# Editing an antibody Fv against 2-isopropylmalate synthase

The target is 2-isopropylmalate synthase from Euryarchaeota: MDAVINAIRRAVSACAEDVILEEYHVDAVTGGTDALVEVRVKLSKEGKSITASGARTDIIMASVEAVMNGLNRLIREE

Starting Fv, numbered sequentially along each chain: VH: EVQLLQSGAELVRPGALVKLSCKASGFTFTKLYFHWVKQRPEQGLEWFGWIRPSKGRTIYDPKFQGKASITADTSSNTAYLQLSSLTSEDTAVYYCAGSRTTERHLAYWGQGTSVTVSS VL: DVLMTQTPLSLPVSLGDQASISCRSSQSYVDLFGNFVLEWYLQKPGQSPKLLIYKASNRFSGVPDRFSGSGSGTDFTLKISRVEAEDLGVYYCFQNAHSPSTFGGGTKLEIK

Modelled complex:
């Protein structure tokens, strides 16, 4: 978990102020010889909540993708 | 230094309406959130809601929707709490509290306004 | 709503004692940087509340280092390493992550 947090911090530090991670879920997605990891997050800011996901072979990258997708949607709704 | 100065005590009758004010100084008004907190006599603290003046966005505790209306006036650097249909349950001290829009913690507190509802 | 449960409700101490106050939340919330969103406030007699601790363990500006916050998940503790007379009052934990924001019921720190 610390590695995921550090990767998120490096990727999102300026745009992530005052955002709450309300939910974090990890699922394995089967497929061929390389399994994917799907991460689903629920982010909130100023009373608004967004659910977003990411899928990669690496849980850290899937987590970063999910958070970035969620942040992009929160920012657009400002 | 950020200061929040609240309006004076109110003695009002049941069914009346009162509008409390919270004037901010020492920081950019539109870069603050303003929160309202109720404390009944010898009771704990109860959060009502908050406003972001720059966008007029408000969030309320559902228990106080219809009772409370939170507004702000950027030209006077003042946040307001309006309470309607007052009952004895509304007798309390009402605090305004401020946080910077980049932080969540309530760093700045007004002195409180006492509202007494008597028949 | 997130329920915040404080224990004890009243904490009598002698000056110089260590004091420990517990807060348990019905849900846990973190920001994107892993900080738990939990705050501690002190309301001294006749005064407005004042911020002591934010993000579970960060002391606010001007707060003496005898105050420390700790905890994770849903279990949080405020400690005062050596109680002074100016520390008397009611301590509240507070979550400002999930609407509606909620205070704990308070813990009264008193002498004797």
């Amino acid at each position: 978990m610390d590695a995921v947090i550090n990767a998120i911090r490096r990727a999102v530090s300026a745009c992530a102020e005052d955002v709450i991670l309300e939910e974090y879920h990890v699922d394995a997605v089967t497929g061929g010889t390389d399994a994917l990891v799907e991460v689903r997050v629920k982010l909130s800011k100023e009373g608004k909540s967004i659910t977003a996901s990411g899928a990669r072979t690496d849980i850290i990258m899937a987590s970063v993708e999910a958070v970035m997708n969620g942040l992009n949607r929160l920012i657009r709704e400002e | 230094e950020v200061q929040l100065l609240q309006s004076g005590a109110e003695l009002v009758r049941p069914g009346a309406l009162v509008k409390l004010s919270c004037k901010a100084s020492g920081f950019t008004f539109t870069k603050l959130y303003f929160h309202w907190v109720k404390q009944r006599p010898e009771q704990g603290l109860e959060w009502f809601g908050w406003i972001r003046p720059s966008k007029g966005r408000t969030i309320y505790d559902p228990k106080f929707q219809g009772k409370a209306s939170i507004t702000a006036d950027t030209s006077s650097n003042t946040a307001y709490l309006q309470l309607s249909s007052l009952t004895s349950e509304d007798t309390a001290v009402y605090y305004c509290a401020g946080s910077r829009t980049t932080e969540r913690h309530l760093a700045y507190w007004g002195q409180g306004t006492s509202v007494t509802v008597s028949s | 709503d997130v329920l915040m449960t404080q224990t004890p409700l009243s904490l009598p101490v002698s000056l110089g004692d260590q004091a420990s106050i517990s807060c348990r939340s019905s849900q846990s919330y973190v920001d994107l940087f892993g900080n738990f969103v939990l705050e501690w406030y002190l309301q001294k007699p006749g005064q407005s509340p004042k911020l002591l601790i934010y993000k579970a363990s960060n002391r606010f500006s001007g707060v003496p280092d005898r105050f420390s916050g700790s905890g994770s998940g849903t279990d949080f503790t405020l400690k005062i390493s050596r109680v002074e007379a100016e520390d008397l009052g009611v301590y509240y934990c507070f979550q400002n992550a999930h609407s509606p924001s909620t205070f704990g019921g308070g813990t009264k720190l008193e002498i004797k």

All structures and binding effects here are computed estimates, untested by experiment.

## Round 1: VH R57→P and T101→N

What do proline in CDR-H2 and asparagine in CDR-H3 do?

Prediction: The modelled interaction gets weaker. VH R57 rests against target E46 and K48, whereas proline only grazes E46. Position 101 makes little contact either way. Losing arginine's reach may explain the result, though the edits are not separated. The starting design remains the template.

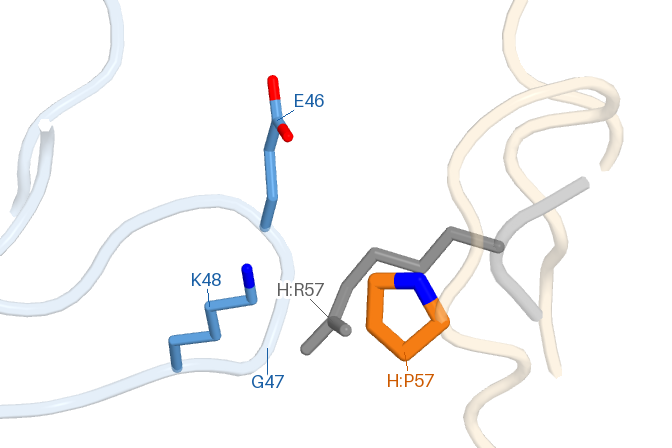
VH R57→P near target E46 and K48, with the old side chain gray, the new orange and target residues blue. Here and below, any dashes link polar atoms that lie close in one sampled model; the text goes by what most predictions agree on, which may be fewer bonds.

## Round 2: VH T102→Y

Does an aromatic ring suit this CDR-H3 position?

Prediction: The variant is a better predicted binder and becomes the template. Threonine lies against target E17, while tyrosine reaches C15 in the same helix. The new packing apparently outweighs the loss of VH R104's salt bridge to target D18.

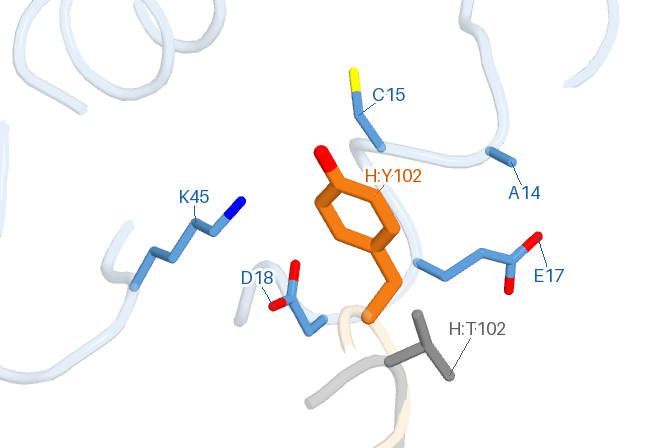
VH T102→Y near target C15 and E17.

## Round 3: VL V30→I

Does an extra carbon in CDR-L1 matter?

Prediction: Expected binding is essentially unchanged, so the template keeps valine. Both residues hydrogen-bond to target L21 backbone to backbone, which needs no particular side chain. Added packing on L21 and a bond from VL F33's backbone to target R9 bring no evident benefit.

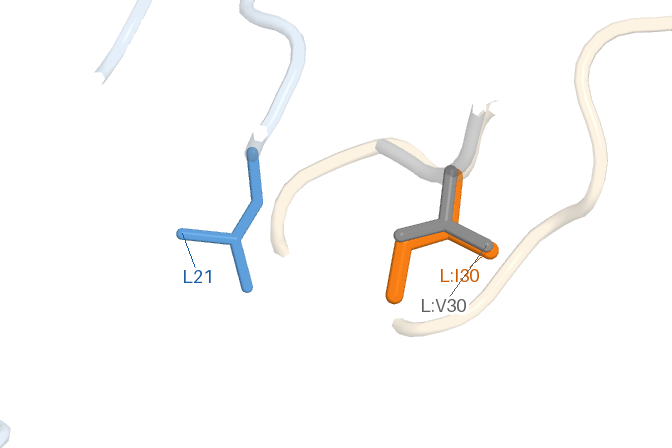
VL V30→I beside target L21.

## Round 4: VH R104→Y and VL Y29→I

What if CDR-H3 gains a tyrosine and CDR-L1 gives one up?

Prediction: This is a far poorer predicted binder, with no reliable pose. In the template, VH R104 bonds to target D18's backbone and, like VL Y29, touches target I20. Disturbing either could be responsible, and neither edit is kept.

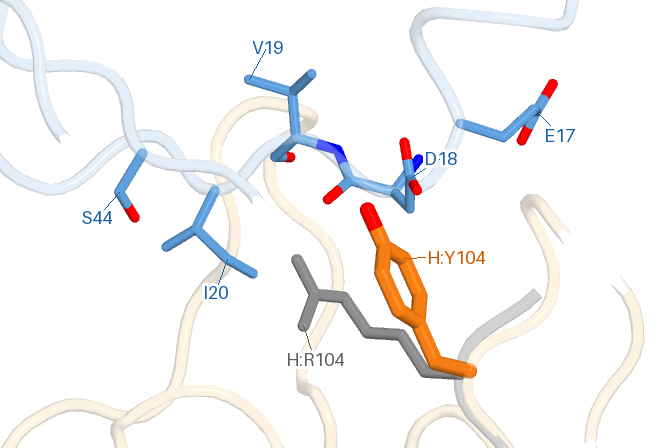
VH R104→Y, overlaid on the template's pose, near target D18 and I20.

## Round 5: VH W50→K

How does lysine in CDR-H2 fare beside a target glutamate?

Prediction: The edit is predicted to impair binding and is dropped. Tryptophan presses against target E46, but lysine finds no lasting partner, and VH I59 touches E46 instead. A broad ring seems more useful here than a flexible positive charge.

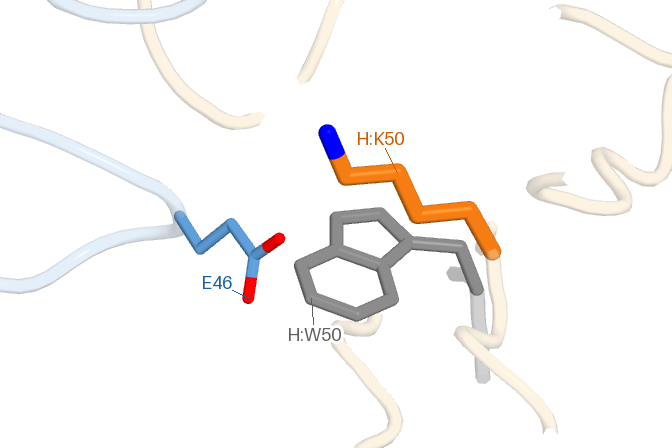
VH W50→K beside target E46.

## Round 6: VH Y33→H and VL F33→Y

What follows from changing rings in CDR-H1 and CDR-L1?

Prediction: The variant is expected to be a weaker binder, and the template stands. Histidine loses VH Y33's hydrogen bond to target E46, and VH R57's salt bridge to E46 also goes. The VL tyrosine retains phenylalanine's contacts and bonds to target S13's backbone, suggesting that the cost lies around E46.

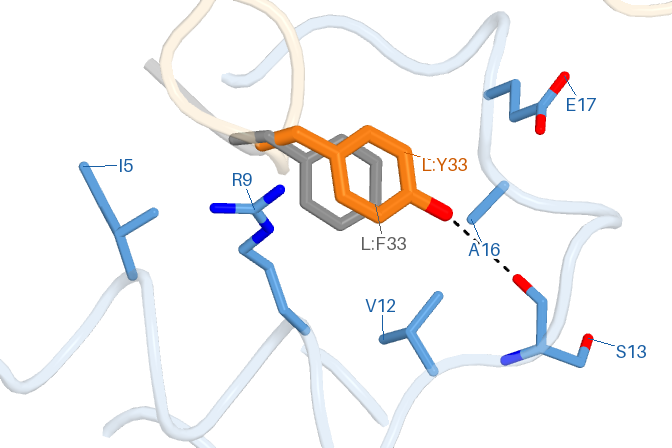
VL F33→Y near target R9, V12 and S13.

## Round 7: VL F33→E

Does CDR-L1 benefit from an acid near target R9?

Prediction: The modelled interaction gets weaker, so phenylalanine stays. Its ring covers target R9, V12 and E17. Glutamate gives up that packing and bonds to R9 only through its backbone, with no salt bridge. Contacts also shift elsewhere, as VH Y102 leaves target C15. This partly nonpolar patch probably prefers a ring.

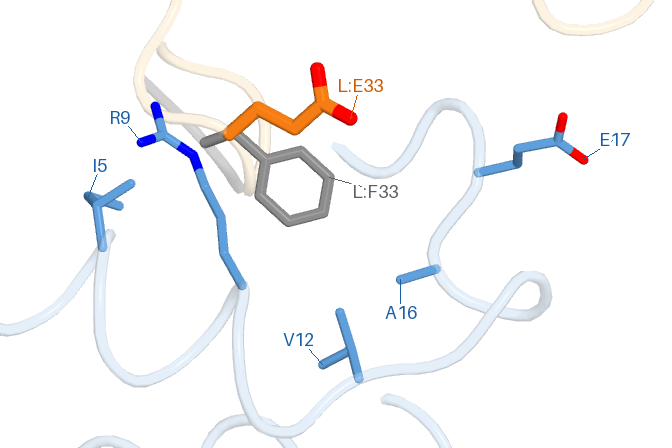
VL F33→E near target R9, V12 and E17.

## Round 8: VH T101→V, VL V30→M and VL S99→F

What comes of these nonpolar substitutions across three loops?

Prediction: Together they are predicted to improve binding, and all enter the template. In CDR-L3, phenylalanine settles against target E46 and G47, where serine had no stable contact. VH V101 remains unengaged, and VL M30 preserves the backbone bond to target L21, although VL L32 loses its bond to target V19. The ring is a plausible contributor, but is not tested alone.

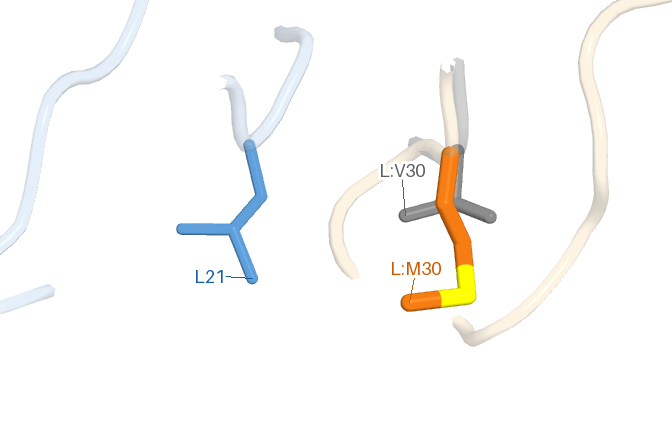
VL V30→M beside target L21.

## Round 9: VL L32→F, G34→L and F99→N

How does a bulkier CDR-L1 combine with a more polar CDR-L3?

Prediction: A much weaker binder is expected, and the edits are discarded. The template's VL L32 nestles among target V19, V67 and L71, while VL G34 skims target I5. Larger residues might crowd this surface, and asparagine removes the ring over target E46 and G47. Without a dependable pose, these remain guesses.

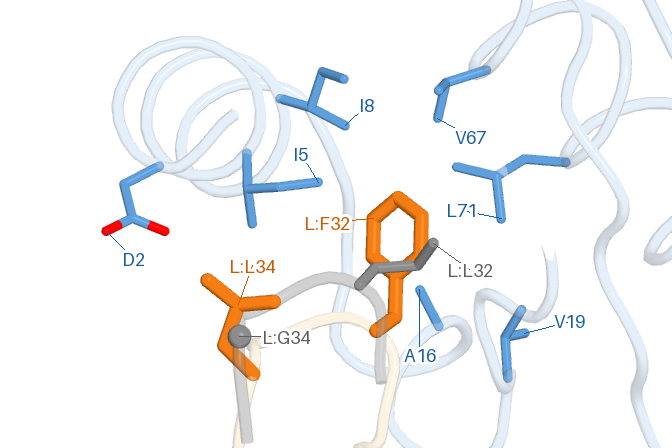
VL L32→F and G34→L near target I5, V19, V67 and L71.

## Round 10: VH Y102→N

Can a small amide replace the CDR-H3 ring?

Prediction: Modelled binding holds about level, and the template retains tyrosine. Asparagine trades packing on target A14 and C15 for a hydrogen bond to target K45, while VH Y33 loses its bond to target D18. Position 102 seems able to contribute in different ways.

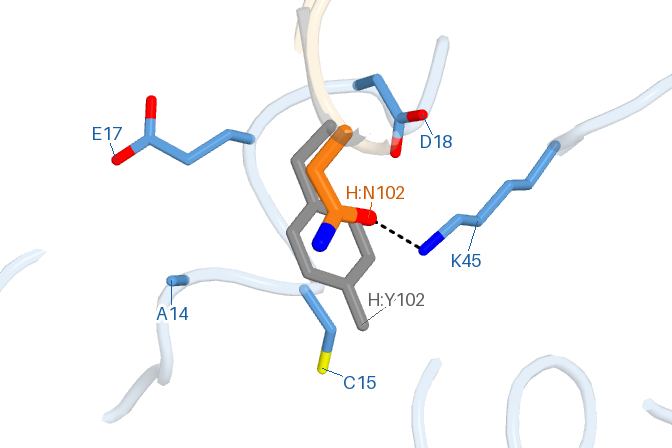
VH Y102→N near target A14, C15 and K45.

## Round 11: VH K55→S, VH Y102→R and VL Y29→T

What happens when two side chains shrink and CDR-H3 gains a charge?

Prediction: The combination is predicted to impair binding severely and is not adopted. In the template, VH K55 bonds to target E78's backbone, VH Y102 meets target A14 and C15, and VL Y29 leans on target I20. The variant cannot be placed reliably, leaving the cause unresolved.

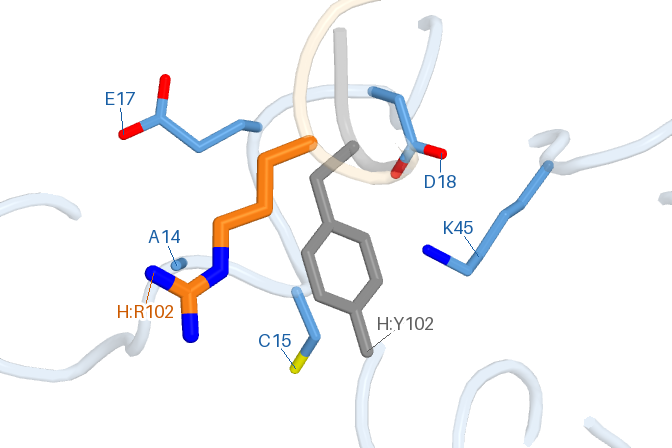
VH Y102→R, overlaid on the template's pose, near target C15, E17 and K45.

## Round 12: VH Y33→K and E103→K

How do lysines fare in CDR-H1 and CDR-H3?

Prediction: The modelled interaction gets stronger, and both join the template. VH K33 replaces tyrosine's hydrogen bonds to target D18 and E46 with salt bridges. VH K103 pairs with target E17, where glutamate had no steady partner, and VH Y102 gains a backbone bond to target D18. Complementing this acidic patch probably helps, even though VH R52 now sits near the like-charged target K45.

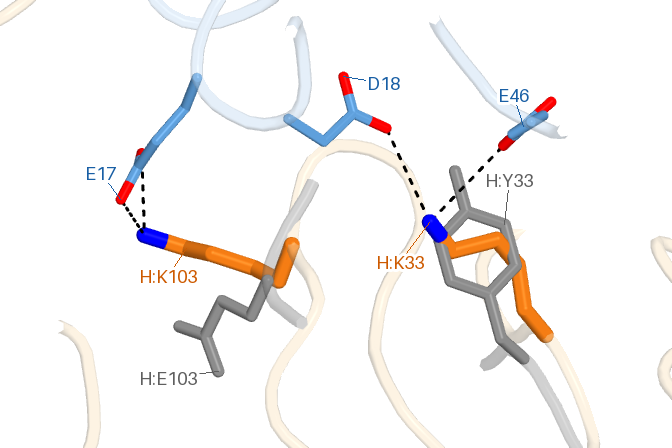
VH Y33→K and E103→K near target E17, D18 and E46.

## Round 13: VL F33→L

Can leucine stand in for phenylalanine in CDR-L1?

Prediction: Leucine makes a poorer predicted binder and is not retained. It still touches target R9 but misses V12. VL L32 regains its backbone bond to target V19, yet VH K33 and Y102 lose their bonds to target D18. The ring may help seat the wider interface.

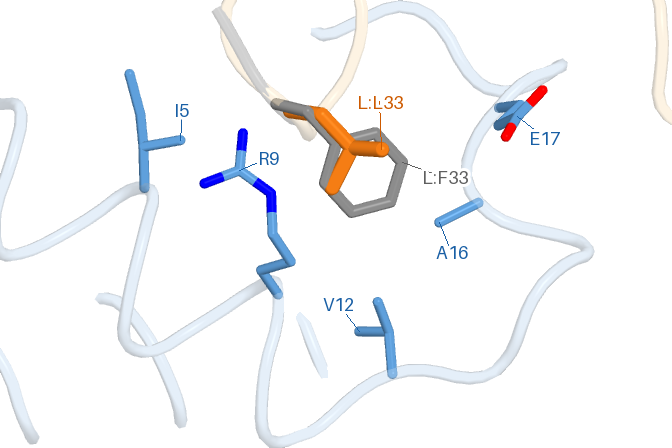
VL F33→L near target R9 and V12.

## Round 14: VH R57→K, VL M30→L and VL F33→L

What if conservative edits in CDR-H2 and CDR-L1 accompany that leucine?

Prediction: The variant is expected to be a far weaker binder, leaving the template unchanged. VH K57 and VL L30 preserve bonds to the backbones of target E46 and L21, respectively. VL L33 shifts from target R9 and V12 to A16 and E17, and VH Y102 loses its backbone bond to target D18. These changes do not fully explain so large a drop.

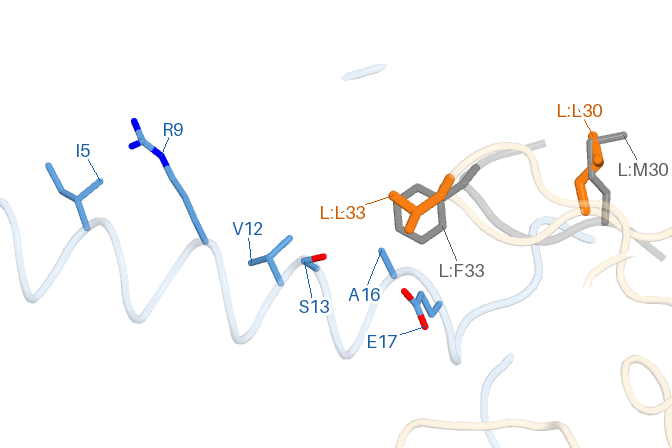
VL F33→L and M30→L, with target R9, V12, A16 and E17.

## Round 15: VH R104→M and VL A97→E

What is the effect of methionine in CDR-H3 with glutamate in CDR-L3?

Prediction: The modelled interaction gets much weaker, no convincing pose emerges, and the pair is set aside. Methionine lacks arginine's side-chain donors for bonding to target D18's backbone. Glutamate puts a charge where alanine meets the hydrophobic target I20. Either could be costly.

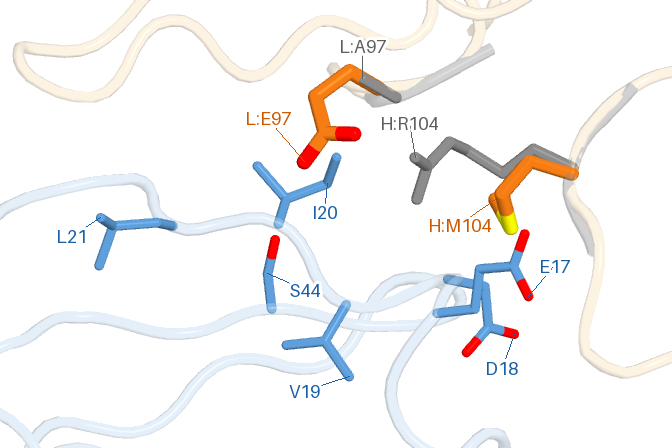
VH R104→M and VL A97→E, overlaid on the template's pose, near target D18 and I20.

## Round 16: VH R57→L, I59→M and R104→V

Do nonpolar side chains suit these CDR-H2 and CDR-H3 positions?

Prediction: The result is a far poorer predicted binder of uncertain placement, so the template stays. VH R57 and R104 had bonded to the backbones of target E46 and D18, while VH I59 made only glancing contact. Removing positive charge and hydrogen-bond donors beside an acidic surface is a likely cause.

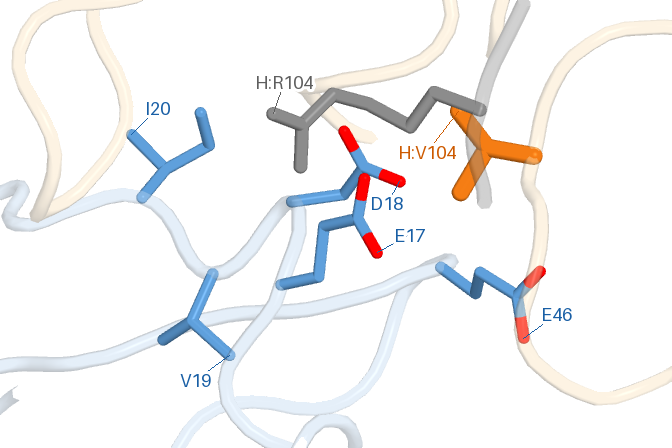
VH R104→V near target E17, D18 and I20.

## The resulting design

The best design is the template from round 12: VH: EVQLLQSGAELVRPGALVKLSCKASGFTFTKLKFHWVKQRPEQGLEWFGWIRPSKGRTIYDPKFQGKASITADTSSNTAYLQLSSLTSEDTAVYYCAGSRVYKRHLAYWGQGTSVTVSS VL: DVLMTQTPLSLPVSLGDQASISCRSSQSYMDLFGNFVLEWYLQKPGQSPKLLIYKASNRFSGVPDRFSGSGSGTDFTLKISRVEAEDLGVYYCFQNAHFPSTFGGGTKLEIK

It carries VH Y33→K, T101→V, T102→Y and E103→K, plus VL V30→M and S99→F. It is a far better predicted binder than the start, with moderate confidence in its modelled interface.

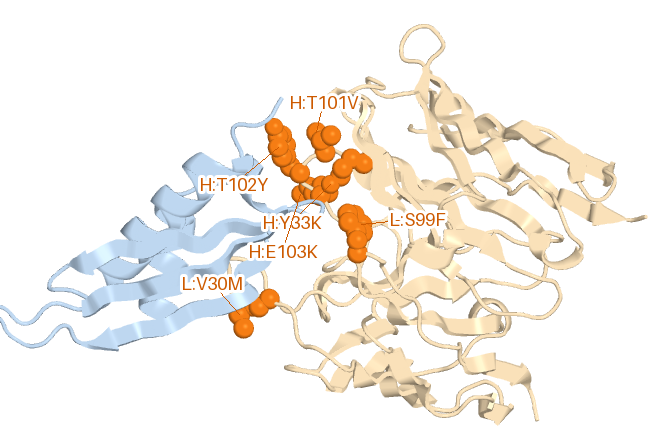
The final complex, with the target pale blue, the binder pale orange and side chains changed from the start as orange spheres.

## What this target wants

The predictions favor positive side chains facing target E17, D18 and E46: lysines at VH 33 and 103, alongside arginines at VH 52, 57 and 104. Every variant replacing VH R104 fares far worse, though each carries other edits.

They also favor tryptophan at VH 50 against target E46 and phenylalanine at VL 33 over target R9 and V12, and possibly phenylalanine at VL 99. VH 102 accepts tyrosine or asparagine, while VL 30 appears to work mainly through its backbone.

Combined edits more tentatively support keeping VL L32 in its hydrophobic patch, and VL Y29 and A97 against target I20. The models discourage crowding CDR-L1, stripping the VH arginines, or trading VH W50 or VL F33 for a charge merely because an opposite charge lies nearby.